# Designing a minibinder against bacterial 50S ribosomal protein L24

Target sequence: MPPQVAKDVVSYCSSCKRDVLHTIVAMKEDRIVRVLCRSCKKEHAFRHTPEKKSAVRKSPAATTKERKRGEATAEDWRAEMYNSKHLSGKPYALDGLFEAGDKVVHRTFGTGIVKELISSDKMSVLFETGTKVLVRGISRK

Starting binder sequence: SERYAIRQVRRVFLNFKKTGSEKLLDRQAMEVVKLFKGMSKEEKYDVIEEAFMIFMANNDMSVKRGKKGLYTFYRLIQ

Folding the sequences together gives this model.
């Protein structure tokens, strides 16, 4: 999205201590570099929510347990919904084809984002209520 | 109602998770499909598949075992 300066994005704001709406003020090679907080009006580097420190945690042992933090999960979900508001949701179906980053509409769980293709028949999807592991690639007999 | 039928199918899957008994699965599935009387084949698939999708999303079960439950219902509505 080359002409994306002045577009809105959800970013972590350390002054507000939460994810808030920002205006993009600088990009480099299609990456968001600097943002202006619409709440506190401070300009700072684009940040993801720090509670994850996700760039640091590549340990397989840390990823084996489900960590349902209702508030943190809903916050991540809201950021994903805002950052993907241009995407059409794809209805969930057992035989549907999905990729990480796809927006999914589930009749029971609502709208979510595919986070990971765990295997040929399972994927993780982030919904407002939490991450769910959904089956996929199943045809009727 | 369709909602009630979905709930009963989900209970059959839950009992199969708890017991591992294919004989119990067969018996319970045969009883639950009686709730499908008057439904079109598409409606029956919708009920079974919705229950399966919800069950698998909320329970830790291998897809292989889950398919046994799912395919039991598919066979009974053929």
């Amino acid at each position: 999205m080359p002409p994306q300066v002045a577009k809105d994005v959800v970013s972590y704001c350390s002054s507000c201590k939460r994810d808030v709406l920002h205006t993009i003020v600088a990009m480099k090679e299609d990456r968001i570099v600097r943002v202006l907080c619409r709440s506190c009006k401070k300009e700072h580097a684009f940040r993801h929510t720090p509670e994850k420190k996700s760039a640091v945690r590549k340990s397989p042992a840390a990823t084996t347990k489900e960590r349902k933090r209702g508030e943190a999960t809903a916050e991540d979900w809201r950021a994903e919904m805002y950052n993907s508001k241009h995407l059409s949701g794809k209805p969930y179906a057992l035989d549907g084809l999905f990729e990480a980053g796809d927006k999914v509409v589930h009749r029971t769980f609502g709208t979510g984002i595919v986070k990971e293709l765990i295997s040929s028949d399972k994927m993780s999807v982030l919904f407002e209520t939490g991450t769910k592991v959904l089956v996929r690639g199943i045809s009727r007999k | 109602s369709e909602r009630y039928a979905i709930r009963q199918v989900r209970r059959v899957f839950l009992n199969f998770k708890k017991t591992g008994s294919e004989k119990l699965l067969d018996r319970q599935a045969m009883e639950v499909v009686k709730l499908f009387k008057g439904m079109s084949k598409e409606e029956k698939y919708d009920v079974i598949e919705e229950a399966f999708m919800i069950f698998m999303a909320n329970n830790d079960m291998s897809v292989k075992r889950g398919k046994k439950g799912l395919y039991t219902f598919y066979r009974l509505i053929q």

Every structure and outcome here came from computer prediction, and none was measured in a laboratory.

## Round 1: tyrosine in place of Lys23, aspartate in place of Asn58

These two binder swaps were predicted to be neutral, so the starting design remained the parent, the best design so far. Neither residue at position 23 made steady contact with the target. Asp58 turned a hydrogen bond with target Lys132 into a salt bridge, without evident benefit.

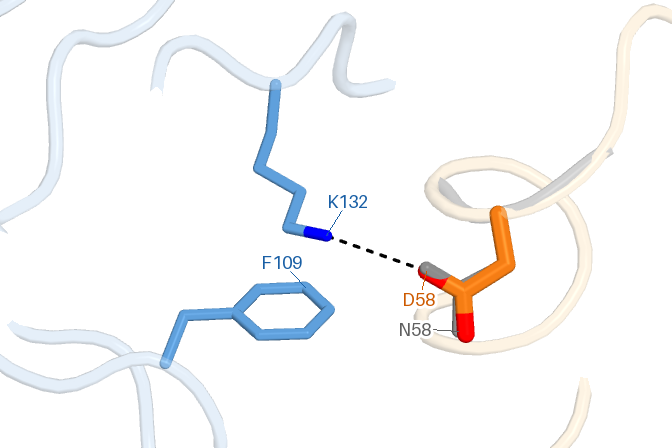
Aspartate in place of Asn58 near target Phe109 and Lys132, with the old side chain gray, the new one orange and target residues blue. Each close-up shows one of several predicted models, with close polar atoms joined by dashes; some don't hold up in repeat predictions, and the text doesn't count them.

## Round 2: tryptophan in place of Met53, glutamine in place of Met61

Predicted binding was weaker, and the variant could not be placed reliably on the target. Met53, on the binder's third helix, had rested against target Tyr92 and Leu94, where a rigid double ring may have been too bulky. Met61, in a loop, had only grazed target Lys122.

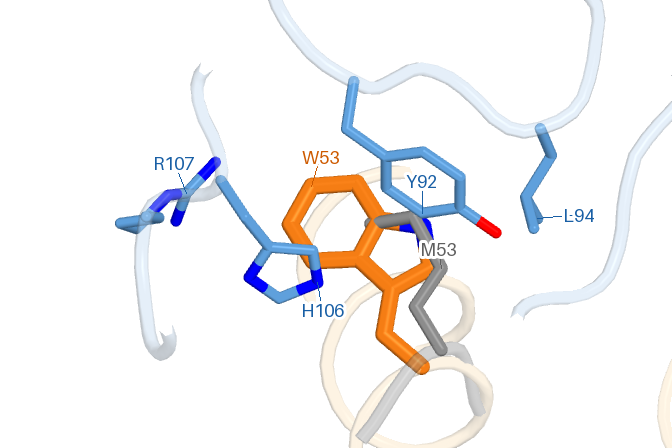
Tryptophan in place of Met53, with target Tyr92, Leu94, His106 and Arg107.

## Round 3: glycine in place of Glu49, methionine in place of Tyr71

The pair was predicted to be harmful and left the binding position uncertain. Glu49 had lain against target Leu94 and Arg140, forming a salt bridge with the arginine; glycine could supply neither packing nor charge. The fourth helix also lost Tyr71's ring, which had touched target Lys141.

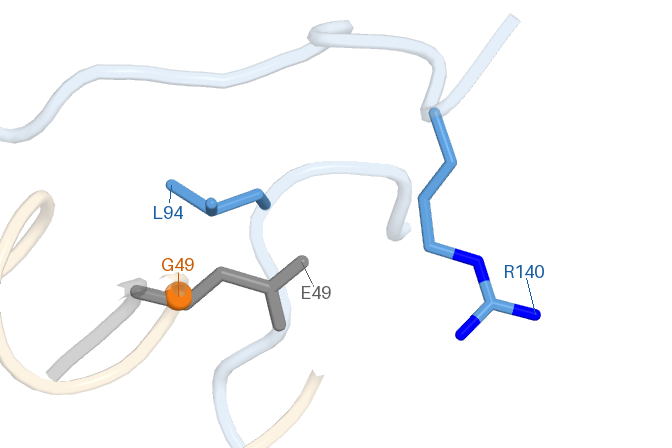
Glycine in place of Glu49, with target Leu94 and Arg140.

## Round 4: proline in place of Glu50, valine in place of Tyr71

This combination was predicted to be deleterious, with no dependable model of the complex. Proline removed the charge that had paired with target Arg107 and may have distorted the third helix. Valine offered less reach than tyrosine toward target Lys141.

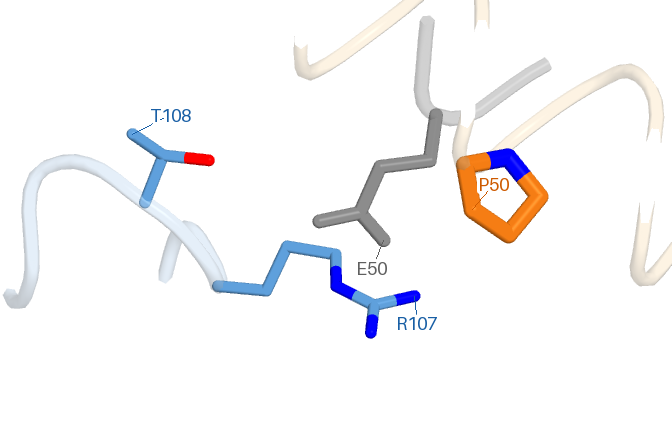
Proline in place of Glu50, with target Arg107 and Thr108.

## Round 5: methionine in place of Phe52, leucine in place of Ala57

Predicted binding was much weaker, and the docking was unresolved. Phe52 had covered target Leu94 and Ile138, while Ala57 had sat against target Phe109. Both replacements were still hydrophobic, suggesting that shape mattered at one or both sites.

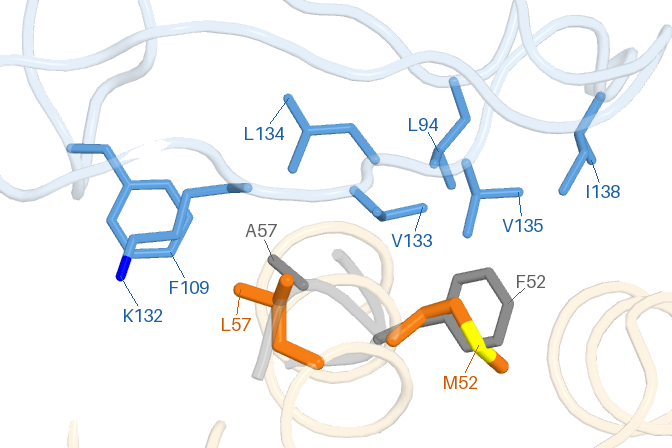
Methionine in place of Phe52 and leucine in place of Ala57, with target Leu94, Phe109, Val135 and Ile138.

## Round 6: glutamine in place of Tyr45, leucine in place of Glu49

These swaps were predicted to be very harmful, and no trustworthy arrangement emerged. Tyr45 had leaned on target Arg140 and hydrogen-bonded to the backbone of target Lys141. Leucine could not reproduce Glu49's salt bridge, so two partners of that arginine changed at once.

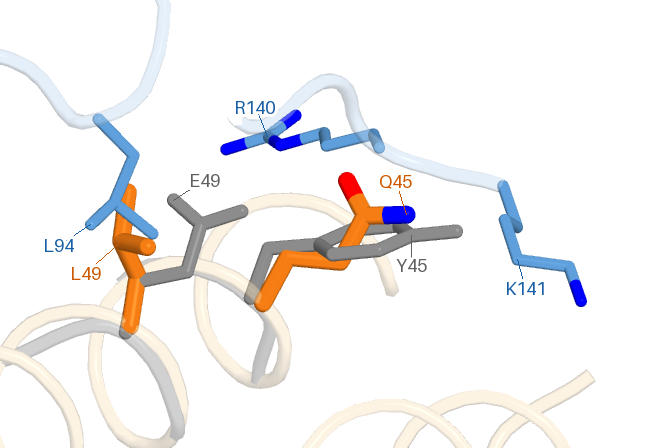
Glutamine in place of Tyr45 and leucine in place of Glu49, overlaid on the parent's complex near target Leu94, Arg140 and Lys141.

## Round 7: glutamine in place of Glu49, proline in place of Met53

The outcome was predicted to be strongly deleterious, with the binder's placement in doubt. Glutamine kept Glu49's size but lost its charge beside target Arg140. Proline, which cannot donate a backbone hydrogen bond, may have bent the helix facing target Tyr92 and Leu94.

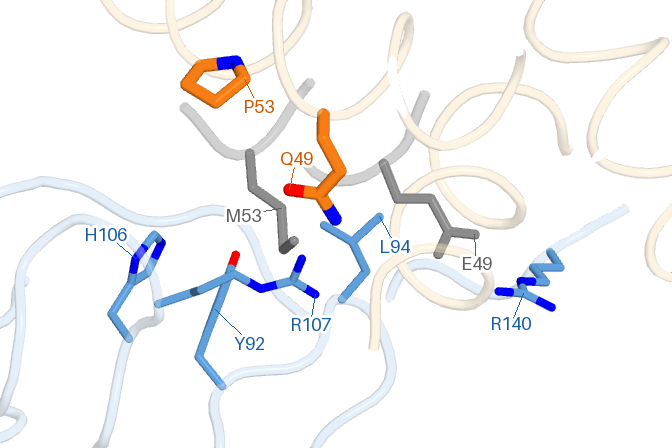
Glutamine in place of Glu49 and proline in place of Met53, overlaid on the parent's complex near target Tyr92, Leu94 and Arg140.

## Round 8: glutamate in place of Ala57, asparagine in place of Tyr71

Predicted binding weakened, and the new contacts could not be read with confidence. A larger, charged residue probably suited target Phe109 poorly, though losing Tyr71's contact with target Lys141 could also have been responsible.

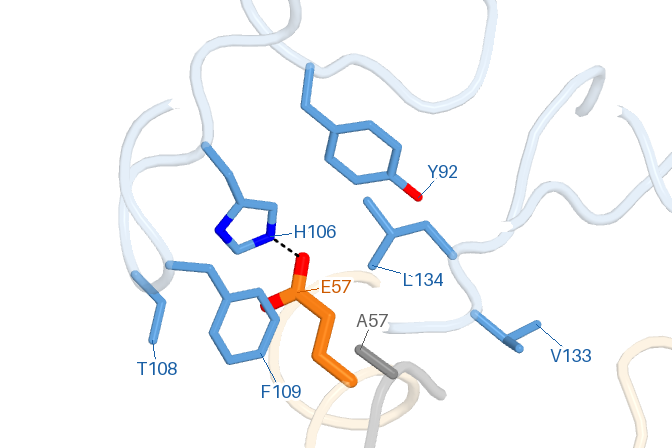
Glutamate in place of Ala57, with target Tyr92, His106, Thr108 and Phe109.

## Round 9: arginine in place of Glu49, methionine in place of Phe52

Together these were predicted to be highly deleterious, yielding no credible docking. Reversing the charge at 49 plausibly turned attraction to target Arg140 into repulsion, while methionine removed the ring that had met target Leu94 and Ile138.

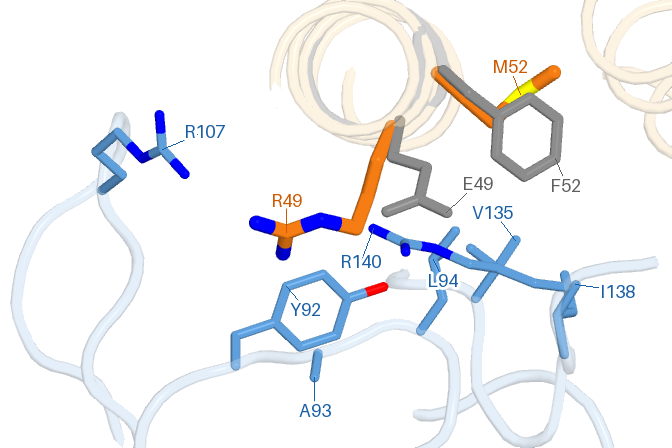
Arginine in place of Glu49 and methionine in place of Phe52, overlaid on the parent's complex near target Leu94, Ile138 and Arg140.

## Round 10: tyrosine in place of Glu49, asparagine in place of Ile54

Predicted binding was far weaker, again without a reliable placement. Tyrosine could not form a salt bridge with target Arg140. Ile54 had merely brushed target Thr108, but asparagine may also have destabilized the helix.

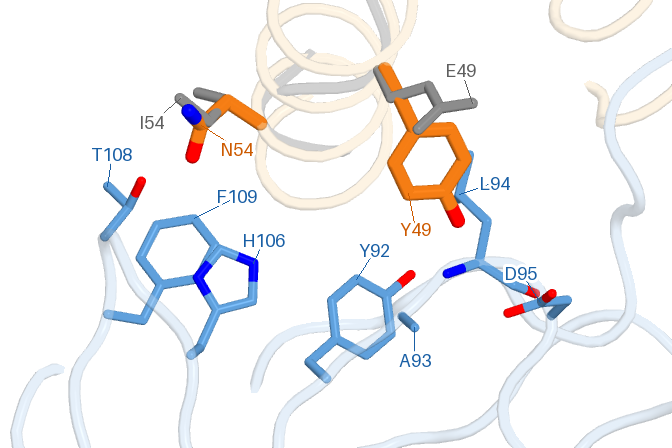
Tyrosine in place of Glu49 and asparagine in place of Ile54, overlaid on the parent's complex near target Leu94, Thr108 and Phe109.

## Round 11: tyrosine in place of Lys23, glutamate in place of Met53

Predicted binding was much stronger, and this variant became the parent. Glu53 kept methionine's packing against target Tyr92 and Leu94 while adding a hydrogen bond to target His106 and a salt bridge to target Arg107. Binder Asp46 switched its salt bridge from target Arg140 to Arg107.

Tyr23 still had no steady target contact and had been part of the neutral pair in round 1. Glu53 was therefore the likelier contributor, although it was not tested alone.

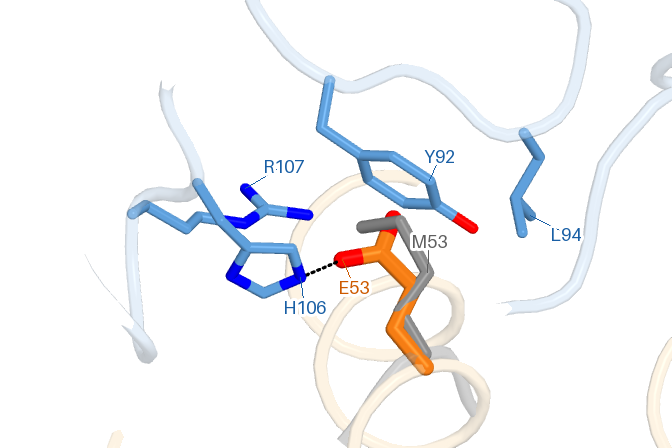
Glutamate in place of Met53, with target Tyr92, Leu94, His106 and Arg107.

## Round 12: asparagine in place of Gln28, glycine in place of Ala51

The swaps were predicted to be harmless but no improvement, so the parent stayed. Neither position engaged the target steadily, before or after. Elsewhere, binder Met61 lost a backbone hydrogen bond to target Lys122 and binder Val63 left target Ile138, at no apparent cost.

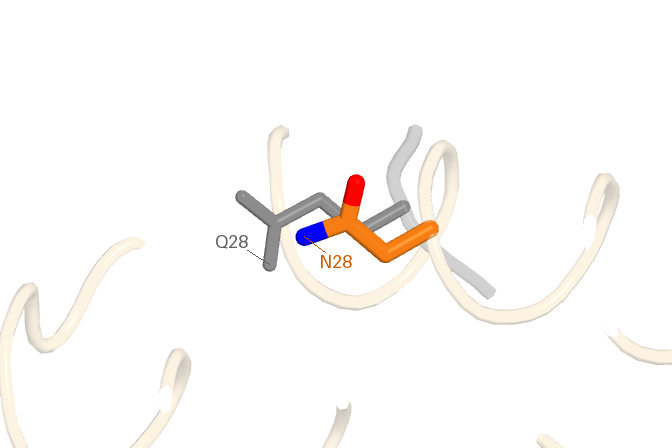
Asparagine in place of Gln28, with no target residue close enough to be drawn.

## Round 13: asparagine in place of Asp46, glutamate in place of Tyr74

This pair was predicted to be severely harmful. Asn46 made only glancing contact with target Arg107, formerly a salt-bridge partner. Glu74 traded tyrosine's packing on target Arg140 and Lys141 for a salt bridge with Arg140, but the binder shifted, and its Glu42 and Tyr45 both lost that arginine. The new charge pair apparently could not offset these losses.

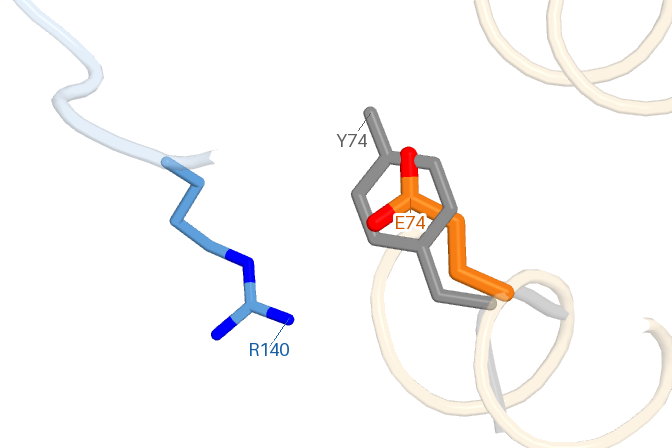
Glutamate in place of Tyr74 beside target Arg140, with the parent overlaid on the new complex.

## Round 14: methionine in place of Glu50, alanine in place of Phe52

Predicted binding became much weaker. Met50 still lay against target Arg107 but lost the salt bridge and a hydrogen bond to target Thr108. Ala52 no longer reached the hydrophobic patch of target Leu94, Val135 and Ile138. Binder Glu53 also lost its bridge to target Arg107, so both polar and nonpolar losses may have counted.

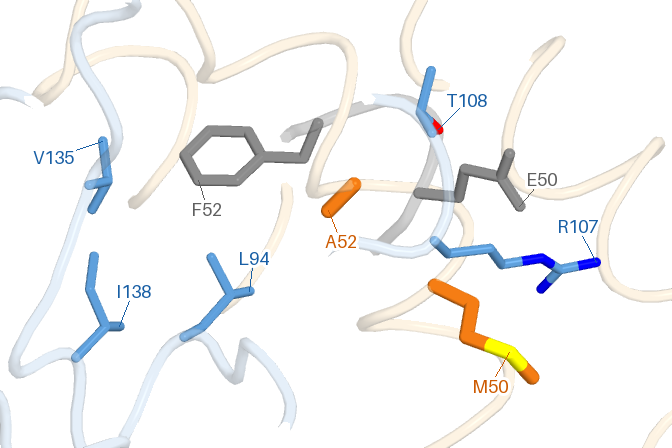
Methionine in place of Glu50 and alanine in place of Phe52, with target Leu94, Arg107, Thr108, Val135 and Ile138.

## Round 15: arginine in place of Tyr45, serine in place of Glu53

The pair was predicted to be beneficial and was carried into the new parent. Arg45 hydrogen-bonded to the backbone of target Lys141, despite bringing positive charge near target Arg140. Ser53 gave up target Leu94 and Arg107 but kept the packing on Tyr92 and the hydrogen bond to His106. Binder Ile54 gained contact with target Phe109.

These mixed changes did not fully explain the gain, but they suggested that position 53 needed a hydrogen bond more than a charge.

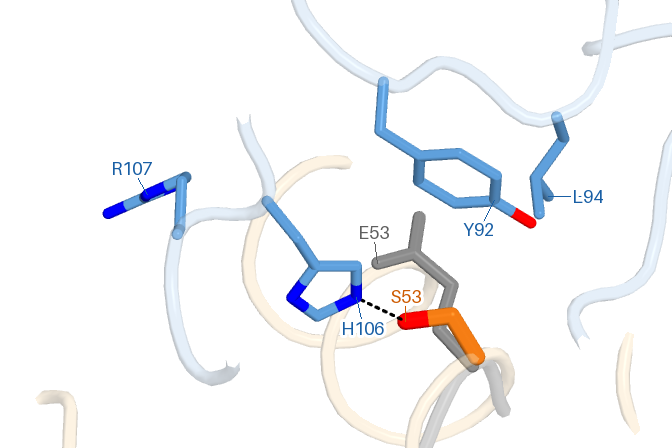
Serine in place of Glu53, with target Tyr92, Leu94, His106 and Arg107.

## Round 16: glutamine in place of Glu49, glutamine in place of Ala57

These swaps were predicted to be strongly deleterious. Gln49 hydrogen-bonded to the backbone of target Tyr92 and Leu94 but abandoned target Arg140, while Gln57 touched target Lys132 instead of Phe109. The new contacts seemed poor substitutes for the salt bridge and the alanine's fit.

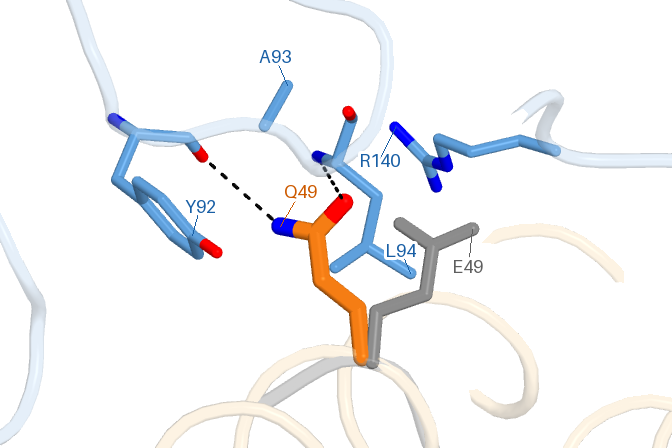
Glutamine in place of Glu49 near target Tyr92, Ala93, Leu94 and Arg140, with the parent overlaid on the new complex.

## The final design and what the target wants

The best design came from round 15, carrying Tyr23, Arg45 and Ser53. Its interface was modelled with confidence, and its predicted binding was much stronger than the starting design's.

Final binder sequence: SERYAIRQVRRVFLNFKKTGSEYLLDRQAMEVVKLFKGMSKEEKRDVIEEAFSIFMANNDMSVKRGKKGLYTFYRLIQ

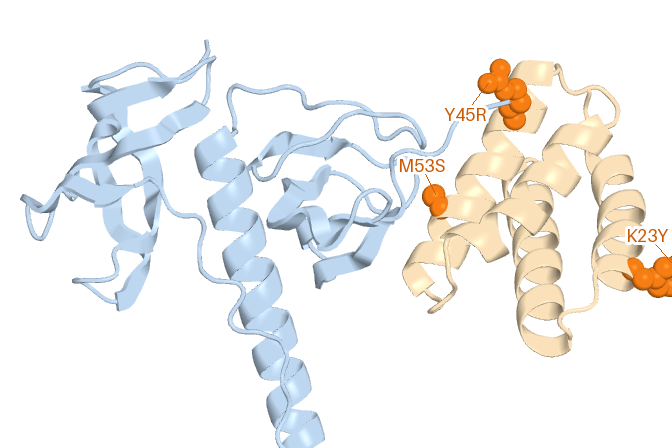
The final complex, with the target pale blue, the binder pale orange and the side chains that differ from the start as orange spheres.

The predictions favored a third helix presenting acidic side chains to two target arginines: binder Glu42 and Glu49 to Arg140, and binder Asp46 and Glu50 near Arg107. Every variant lacking Glu49 fared worse, though each carried a second swap.

They also favored phenylalanine at binder position 52 against target Leu94, Val135 and Ile138, and a small alanine at 57 beside Ile54 on target Phe109. Position 53 did best with a polar side chain able to hydrogen-bond to target His106. Near target Arg140 and Lys141, the preferred binder residues were tyrosines at 71 and 74, with arginine accepted at 45.

With the caution that all swaps came in pairs, the predictions argued against neutralizing the acids at 46, 49 and 50, removing the rings at 52, 71 and 74, adding bulk at 57, placing tryptophan at 53, or putting proline in the third helix.